A nanobody against a Bacteroidota arsenate reductase

The site considered here, on arsenate reductase from Bacteroidota, mixes greasy and charged groups along a strand and its adjoining loop. A tryptophan and a valine lie beside an arginine and an aspartate, with a glutamate on a nearby helix. A binder must cover the nonpolar surface while finding partners for the polar groups it takes from water.

Target sequence: MITLLHNPACSKSSCAMDYSLQFPGLAIQTRWYVQDPLSKTELQELVQKLQLPAREIVRITEKDFIAQFGTETLDEETYLDILVQQPQFLQRPILIDGNTAFIGRPPELILDYLSAKAQA

Starting nanobody: QVQLQESGGGLVQAGGSLRLSCAASGRTSSIRVMGWFRQAPGKEREFVAAVNWRNGNTYNADSVKGRFTISRDNAKNTVSLQMNSLKPEDTAVYYCAAVSRSPDSDDYSSYWGQGTQVTVSS

Folding the sequences together gives this model.
Amino acid sequence: MITLLHNPACSKSSCAMDYSLQFPGLAIQTRWYVQDPLSKTELQELVQKLQLPAREIVRITEKDFIAQFGTETLDEETYLDILVQQPQFLQRPILIDGNTAFIGRPPELILDYLSAKAQA
Amino acid sequence: QVQLQESGGGLVQAGGSLRLSCAASGRTSSIRVMGWFRQAPGKEREFVAAVNWRNGNTYNADSVKGRFTISRDNAKNTVSLQMNSLKPEDTAVYYCAAVSRSPDSDDYSSYWGQGTQVTVSS
């Protein structure tokens, strides 16, 4: 089962699309991570699968983020607590496939991954 | 399994209002989010609005913010979309959607209605 973390309210090209219809042979589910936020446990598991610091899954350059939290590096735990309360700050898109995950930036990386998976 | 049934679509003049309704049936206890998408001819399906089933928070696309209001009806398994100040660009097939997840599963299931046409004439 492949999970795509996606915000359907985002129309920007960087947010990716719901690809489930383009790949009917793949078991793809979409998590609307703003409308159905990840729990702290889910975020901890995500960071482990990504093999990245928590800072890398937060949109730290966004104007609203900077206004609330500044530009200094915060604790790992603090980033996760922010994402529990304000899931709009989660970096997107993110693809999870079993015990692995990656950030699809640029979004074409998601499409490339799914295309290769469909051929296997 | 969840089944979704839309109602309330139709023809309305620009500036007018419509109220869409969506009733869910089946295994509704696992619903986490319900909402609305729309698709105009030749365009991709786009998000309109959603409500989180547990905390009641609502979410609107920027294009409808201030004009459309999503709400849960007194029935636990029904959502409504109040559409005010309608514009010709709101013309589309409107789809109800739901996301569910069992408490003991990592799997999410998406369910879609068959759609209801909304036509806004100029």

Residues are numbered sequentially along each chain, without an antibody numbering scheme. All structures and outcomes here are computed by a prediction model, and real binding may differ.

At the outset, the binder's framework residues Phe37 and Phe47 rest on target Pro8, while its three variable loops, CDR1 to CDR3, meet the stretch from target Gln29 to Asp36. Each mutant is compared with the parent, the best design up to that point.

1. Histidine goes in place of Arg32 in CDR1, and leucine in place of Asp106 in CDR3. Arg32 forms a salt bridge with target Asp36, though it lies near the like charge of target Arg31; Asp106 only grazes target Gln29. Predicted binding is reduced, and the parent stays. Leu106 settles against target Leu38 and Glu42, but His32 scarcely reaches target Asp36. The new packing may not repay the lost ion pair, although the two effects cannot be separated.

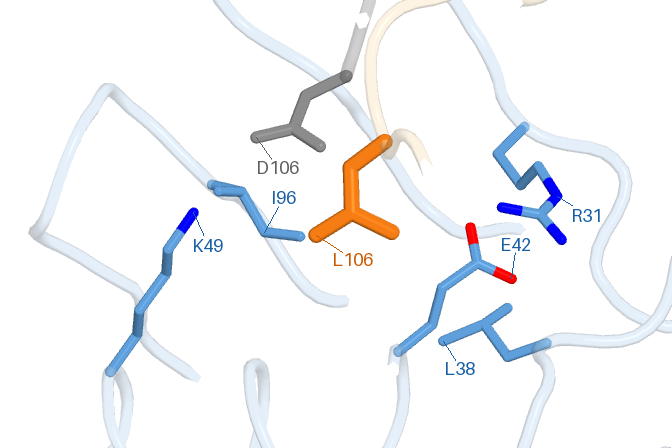
Leucine in place of Asp106 near target Leu38 and Glu42, with the old binder laid onto the new pose; in close-ups the old side chain is gray, the new one orange and target residues blue. Throughout, dashed lines are the polar contacts of just the one model drawn; the discussion ignores those that don't recur across predictions.

2. This mutant has tryptophan in place of Tyr59 in CDR2 and glutamine in place of Ser110 in CDR3. Tyr59 lies against target Val34 and Gln35 and hydrogen-bonds to the backbone of that valine; Ser110 has no lasting contact. The mutant is predicted to bind more tightly and becomes the parent. Trp59 keeps the packing without the hydrogen bond, Gln110 brushes target Asp18, Thr30 and Trp32, and binder Tyr108 gains a hydrogen bond to target Asp36. The broader ring may cover the loop better, but either replacement could be responsible.

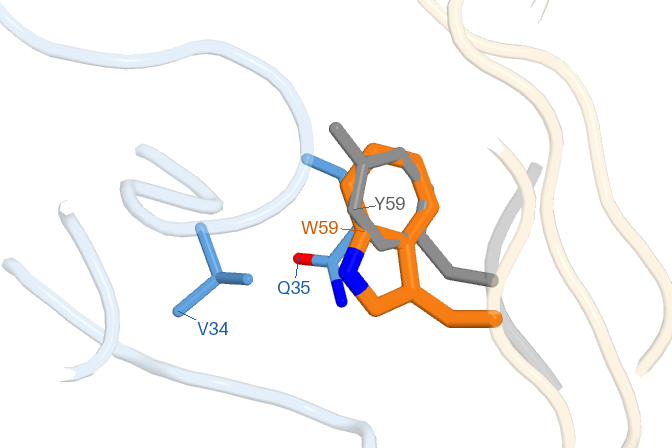
Tryptophan in place of Tyr59, with target Val34 and Gln35.

3. Aspartate goes in place of Asn52, leucine of Val99, asparagine of Asp106 and phenylalanine of Tyr108. In the parent, Asn52 of CDR2 hydrogen-bonds to the backbone of target Gln35. In CDR3, Val99 touches target Trp32, Asp106 grazes target Gln29, and Tyr108 hydrogen-bonds to target Gln29, Arg31 and Asp36. The combination is predicted to be very harmful and is dropped. No reliable binding arrangement emerges. Losing the tyrosine hydroxyl, or placing a carboxylate against the target backbone, could each be costly.

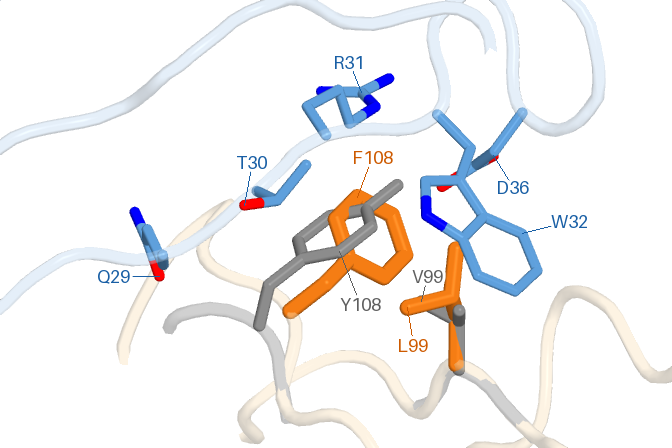
Phenylalanine in place of Tyr108 and leucine in place of Val99 near target Arg31, Trp32 and Asp36, with the mutant laid onto the parent's pose.

4. The sole replacement is histidine for Arg101, a CDR3 residue that pairs with target Glu42 while sitting near target Arg31. Weaker binding is predicted, so arginine stays. His101 makes no lasting contact, and binder Tyr108 trades its hydrogen bond to target Asp36 for one to target Glu42. Shorter and mostly neutral, histidine probably cannot substitute for the salt bridge.

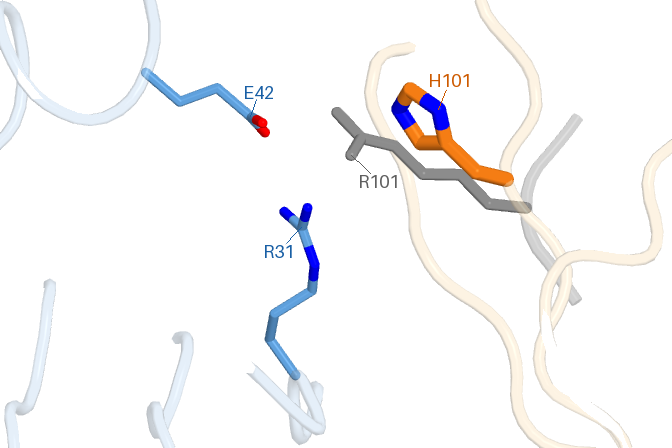
Histidine in place of Arg101, with target Arg31 and Glu42.

5. Isoleucine takes the place of Asn52, the partner of the target Gln35 backbone, and glutamate that of Asp107, a CDR3 residue just within reach of target Met1 and Gln29. Predicted binding is greatly reduced, and neither is kept. The model cannot place this mutant with confidence. Isoleucine is the likelier cause, since its side chain cannot hydrogen-bond, whereas glutamate preserves the charge it replaces.

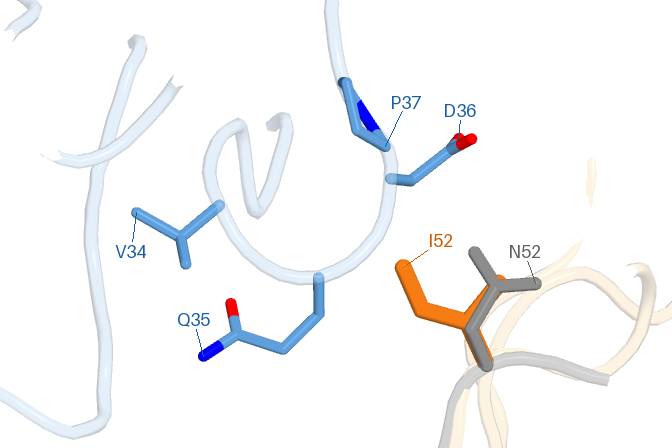
Isoleucine in place of Asn52 beside target Val34 to Pro37, with the mutant laid onto the parent's pose.

6. Threonine goes in place of Val33, which sits in CDR1 against target Trp32, Gln35 and Asp36. This replacement is predicted to be very harmful and is rejected. No dependable complex is found. The two side chains have nearly the same shape, so polarity is the probable reason: a hydroxyl pressed against the target's indole may give up water without gaining a partner.

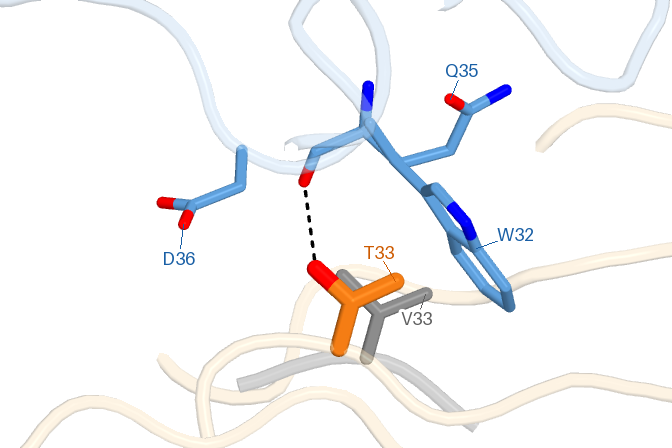
Threonine in place of Val33, with target Trp32, Gln35 and Asp36.

7. Threonine in place of Val33 and histidine in place of Arg101 are combined with leucine for Trp59 and phenylalanine for Gln110. The old residues respectively touch target Trp32, pair with target Glu42, cover target Val34 and Gln35, and brush target Asp18. The mutant is predicted to bind much more weakly, and the parent stands. Its position on the target is unresolved. Thr33 alone does as much, so little is learned about Leu59 or Phe110.

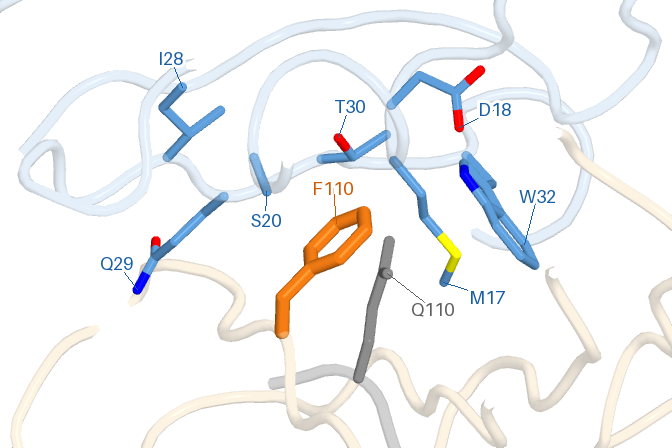
Phenylalanine in place of Gln110, near target Asp18, Thr30 and Trp32.

8. Here phenylalanine replaces Arg32, aspartate Arg101, threonine Asp107 and asparagine Tyr108. The arginines pair with target Asp36 and Glu42, Asp107 skims target Met1 and Gln29, and Tyr108 lies across target Arg31 and Asp36. A large reduction in binding is predicted, and the set is discarded. There is no trustworthy structure to inspect, but both salt bridges become impossible, and Asp101 would face target Glu42 with the same charge.

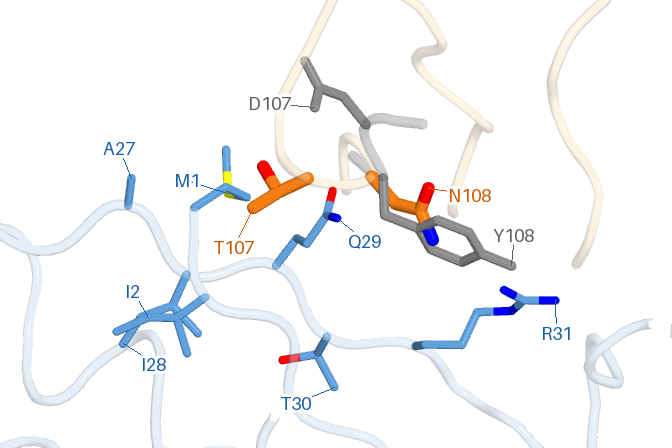
Asparagine in place of Tyr108 and threonine in place of Asp107 near target Met1, Gln29 and Arg31, with the mutant laid onto the parent's pose.

9. Serine alone goes in place of Arg32, the ionic partner of target Asp36. Predicted binding is reduced, and arginine is retained. Ser32 still hydrogen-bonds to that aspartate, but a small neutral donor apparently offers less than a long cation that also packs against it. This agrees with the histidine of mutant 1.

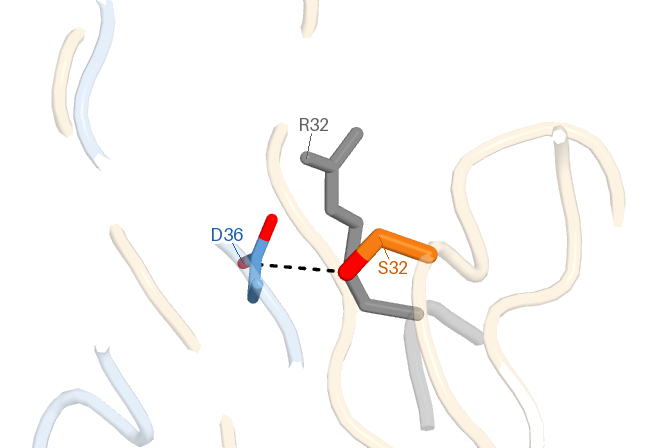
Serine in place of Arg32, with target Asp36.

10. Alanine replaces Val99, which touches target Trp32, and serine returns in place of Gln110, which brushes target Asp18, Thr30 and Trp32. The pair is predicted to be harmless, with no clear gain, so the parent remains. Ala99 still reaches the target's indole, and Ser110 grazes target Thr30. Unless the effects cancel, neither position is demanding here, which hints that Trp59 mattered more in mutant 2.

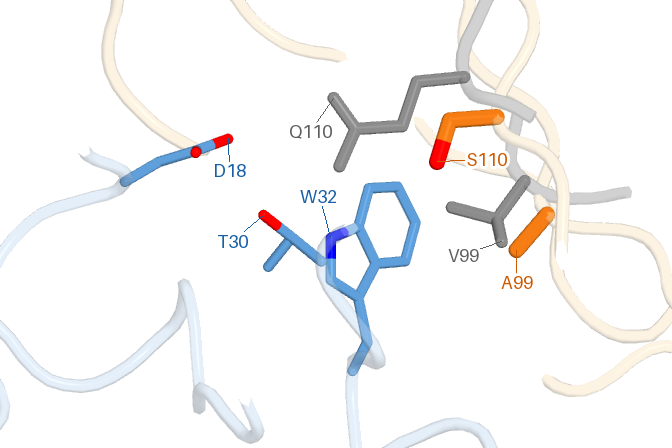
Serine in place of Gln110 and alanine in place of Val99, with target Asp18, Thr30 and Trp32.

11. Tyrosine goes in place of both Arg32 and Gln110, glycine in place of Asp107 and glutamine in place of Tyr108. Of the old residues, Arg32 and Tyr108 engage target Asp36, the tyrosine also holding target Gln29 and Arg31; the others touch only lightly. Predicted binding is much reduced, and nothing is carried forward. The model settles on no convincing complex. Changing both of these partners of target Asp36, as in mutant 8, is a plausible cause.

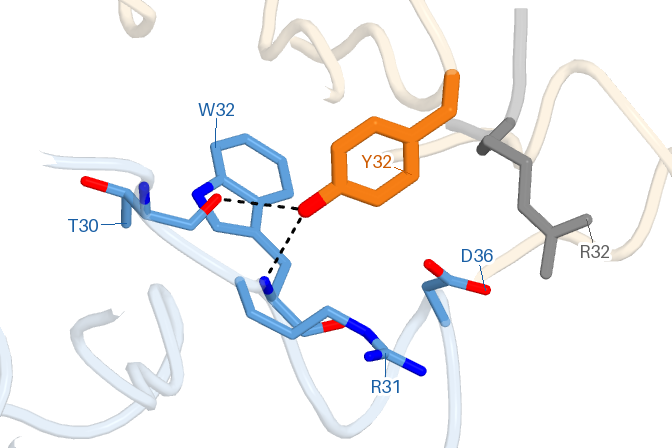
Tyrosine in place of Arg32, near target Arg31, Trp32 and Asp36.

12. The replacements are tyrosine for Arg32, arginine for Val33, serine for Asp106 and phenylalanine for Tyr108. In the parent these positions meet target Gln29, Arg31, Trp32, Gln35 and Asp36. The mutant is predicted to bind more weakly and is set aside. It docks differently: Tyr32 hydrogen-bonds to target Asp112, Arg33 meets target Gln22 and Phe23, and Phe108 lies against target Met17, Pro107 and Leu111. Arginine may not fit where valine sat, and the new contacts say little about the original site.

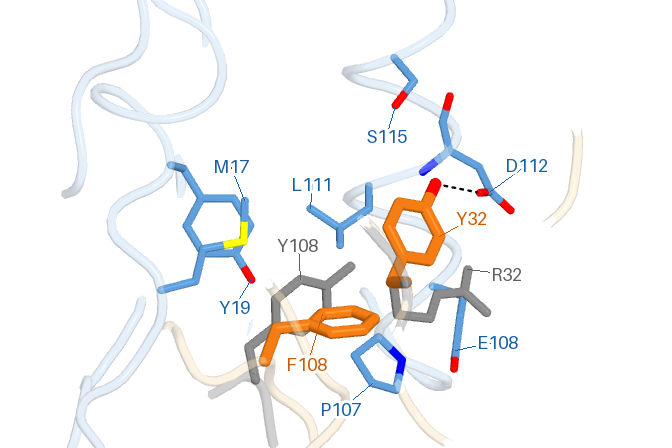
Phenylalanine in place of Tyr108 and tyrosine in place of Arg32 near target Met17, Leu111 and Asp112, with the old binder laid onto the new pose.

13. Alanine goes in place of Arg101, the partner of target Glu42. The replacement is predicted to be very harmful and is not kept. No reliable placement is found. As with histidine, the salt bridge cannot form; the heavier penalty suggests that side-chain bulk also helps to support CDR3.

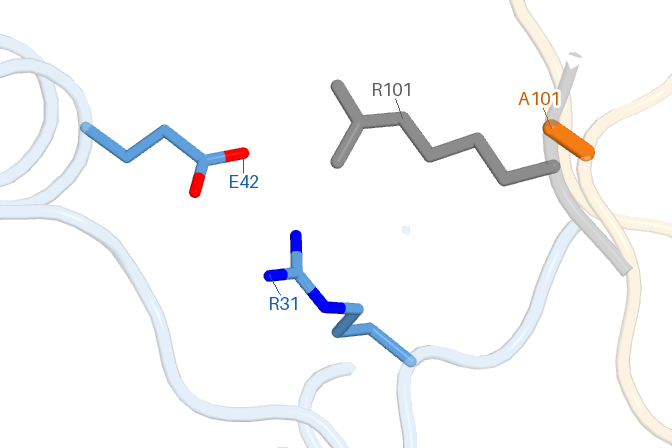
Alanine in place of Arg101 near target Arg31 and Glu42, with the mutant laid onto the parent's pose.

14. Arginine replaces Asn55 in CDR2, leucine Val99, asparagine Asp106 and glutamate Asp107. Asn55 has no lasting contact, Val99 touches target Trp32, and both aspartates skim target Gln29. Predicted binding is improved, and all four pass into the new parent. Leu99 rests on target Trp32, Arg55 stays clear of the target, and Asn106 and Glu107 still only graze it. Binder Arg32 no longer crowds target Arg31, and Gln110 now hydrogen-bonds to target Asp18. Eased repulsion or fuller packing may contribute, but no replacement is isolated. The result also shifts suspicion in mutants 3 and 5 toward positions 52 and 108.

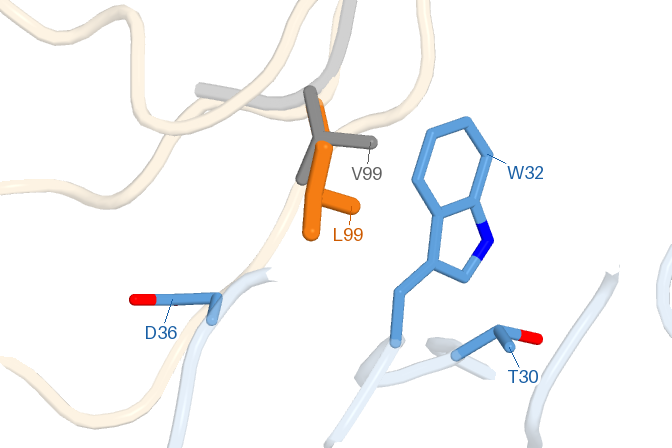
Leucine in place of Val99, with target Thr30, Trp32 and Asp36.

15. Starting residues return: tyrosine in place of Trp59, aspartate in place of Asn106 and Glu107, and serine in place of Gln110. Trp59 covers target Val34 and Gln35, residues 106 and 107 graze target Gln29, and Gln110 hydrogen-bonds to target Asp18. Far weaker binding is predicted, so the parent is kept. Tyr59 still packs and the Asp106 backbone hydrogen-bonds to target Gln29, but the link to target Asp18 disappears and binder Arg32 again approaches target Arg31. Arg55 and Leu99 thus seem insufficient without at least some of the reverted group.

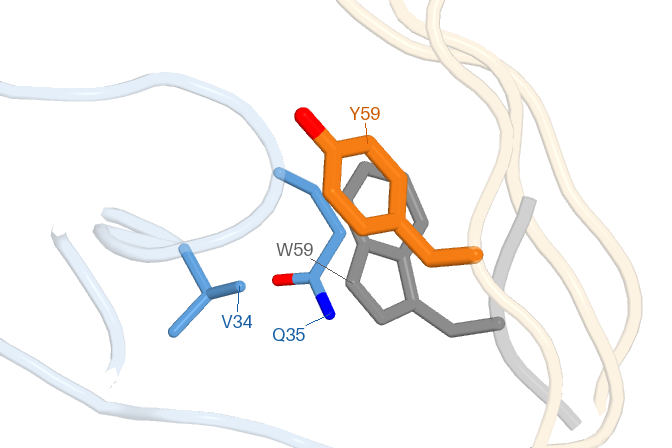
Tyrosine in place of Trp59, with target Val34 and Gln35.

16. Threonine goes in place of Ser105, a CDR3 residue with no lasting target contact. The replacement is predicted to be very helpful and is adopted. Thr105 does not engage the target either, although binder Tyr108 gains packing against target Asp36. The contacts hardly explain so large an effect; the branched side chain may steady the loop.

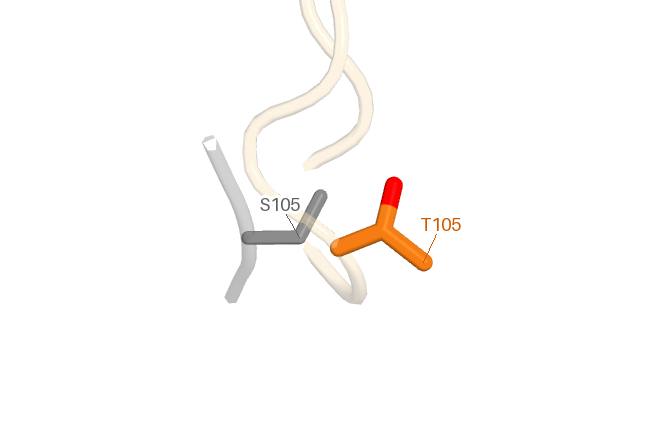
Threonine in place of Ser105, with no target residue near enough to be drawn.

Mutant 16 is the best design overall, confidently modelled and predicted to bind much more tightly than the starting nanobody. It carries Arg55, Trp59, Leu99, Thr105, Asn106, Glu107 and Gln110.

Final nanobody: QVQLQESGGGLVQAGGSLRLSCAASGRTSSIRVMGWFRQAPGKEREFVAAVNWRRGNTWNADSVKGRFTISRDNAKNTVSLQMNSLKPEDTAVYYCAALSRSPDTNEYSQYWGQGTQVTVSS

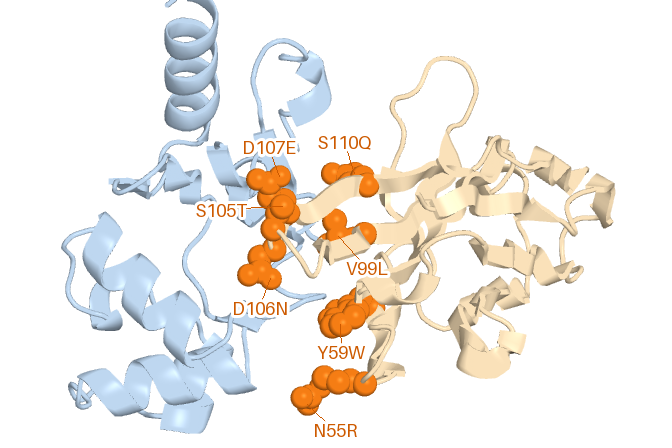
The final complex, with the target pale blue, the binder pale orange and side chains that differ from the start as orange spheres.

The predictions favor a nonpolar center flanked by long cations. Binder Val33, Phe37 and a nonpolar residue at 99 cover target Trp32, while Phe37 and Phe47 rest on target Pro8. Binder Arg32 pairs with target Asp36 and Arg101 with target Glu42, and both are worth keeping despite the nearby target Arg31.

Around these, the favored design has binder Asn52 bonding to the target Gln35 backbone, Trp59 covering target Val34 and Gln35, Tyr108 bridging target Arg31 and Asp36, and Gln110 reaching target Asp18, though none of these is tested alone. Threonine is preferred to serine at binder position 105, apparently indirectly. The predictions argue most clearly against a polar side chain at binder position 33 or the loss of either salt-bridging arginine, and more tentatively against replacing Asn52 or Tyr108.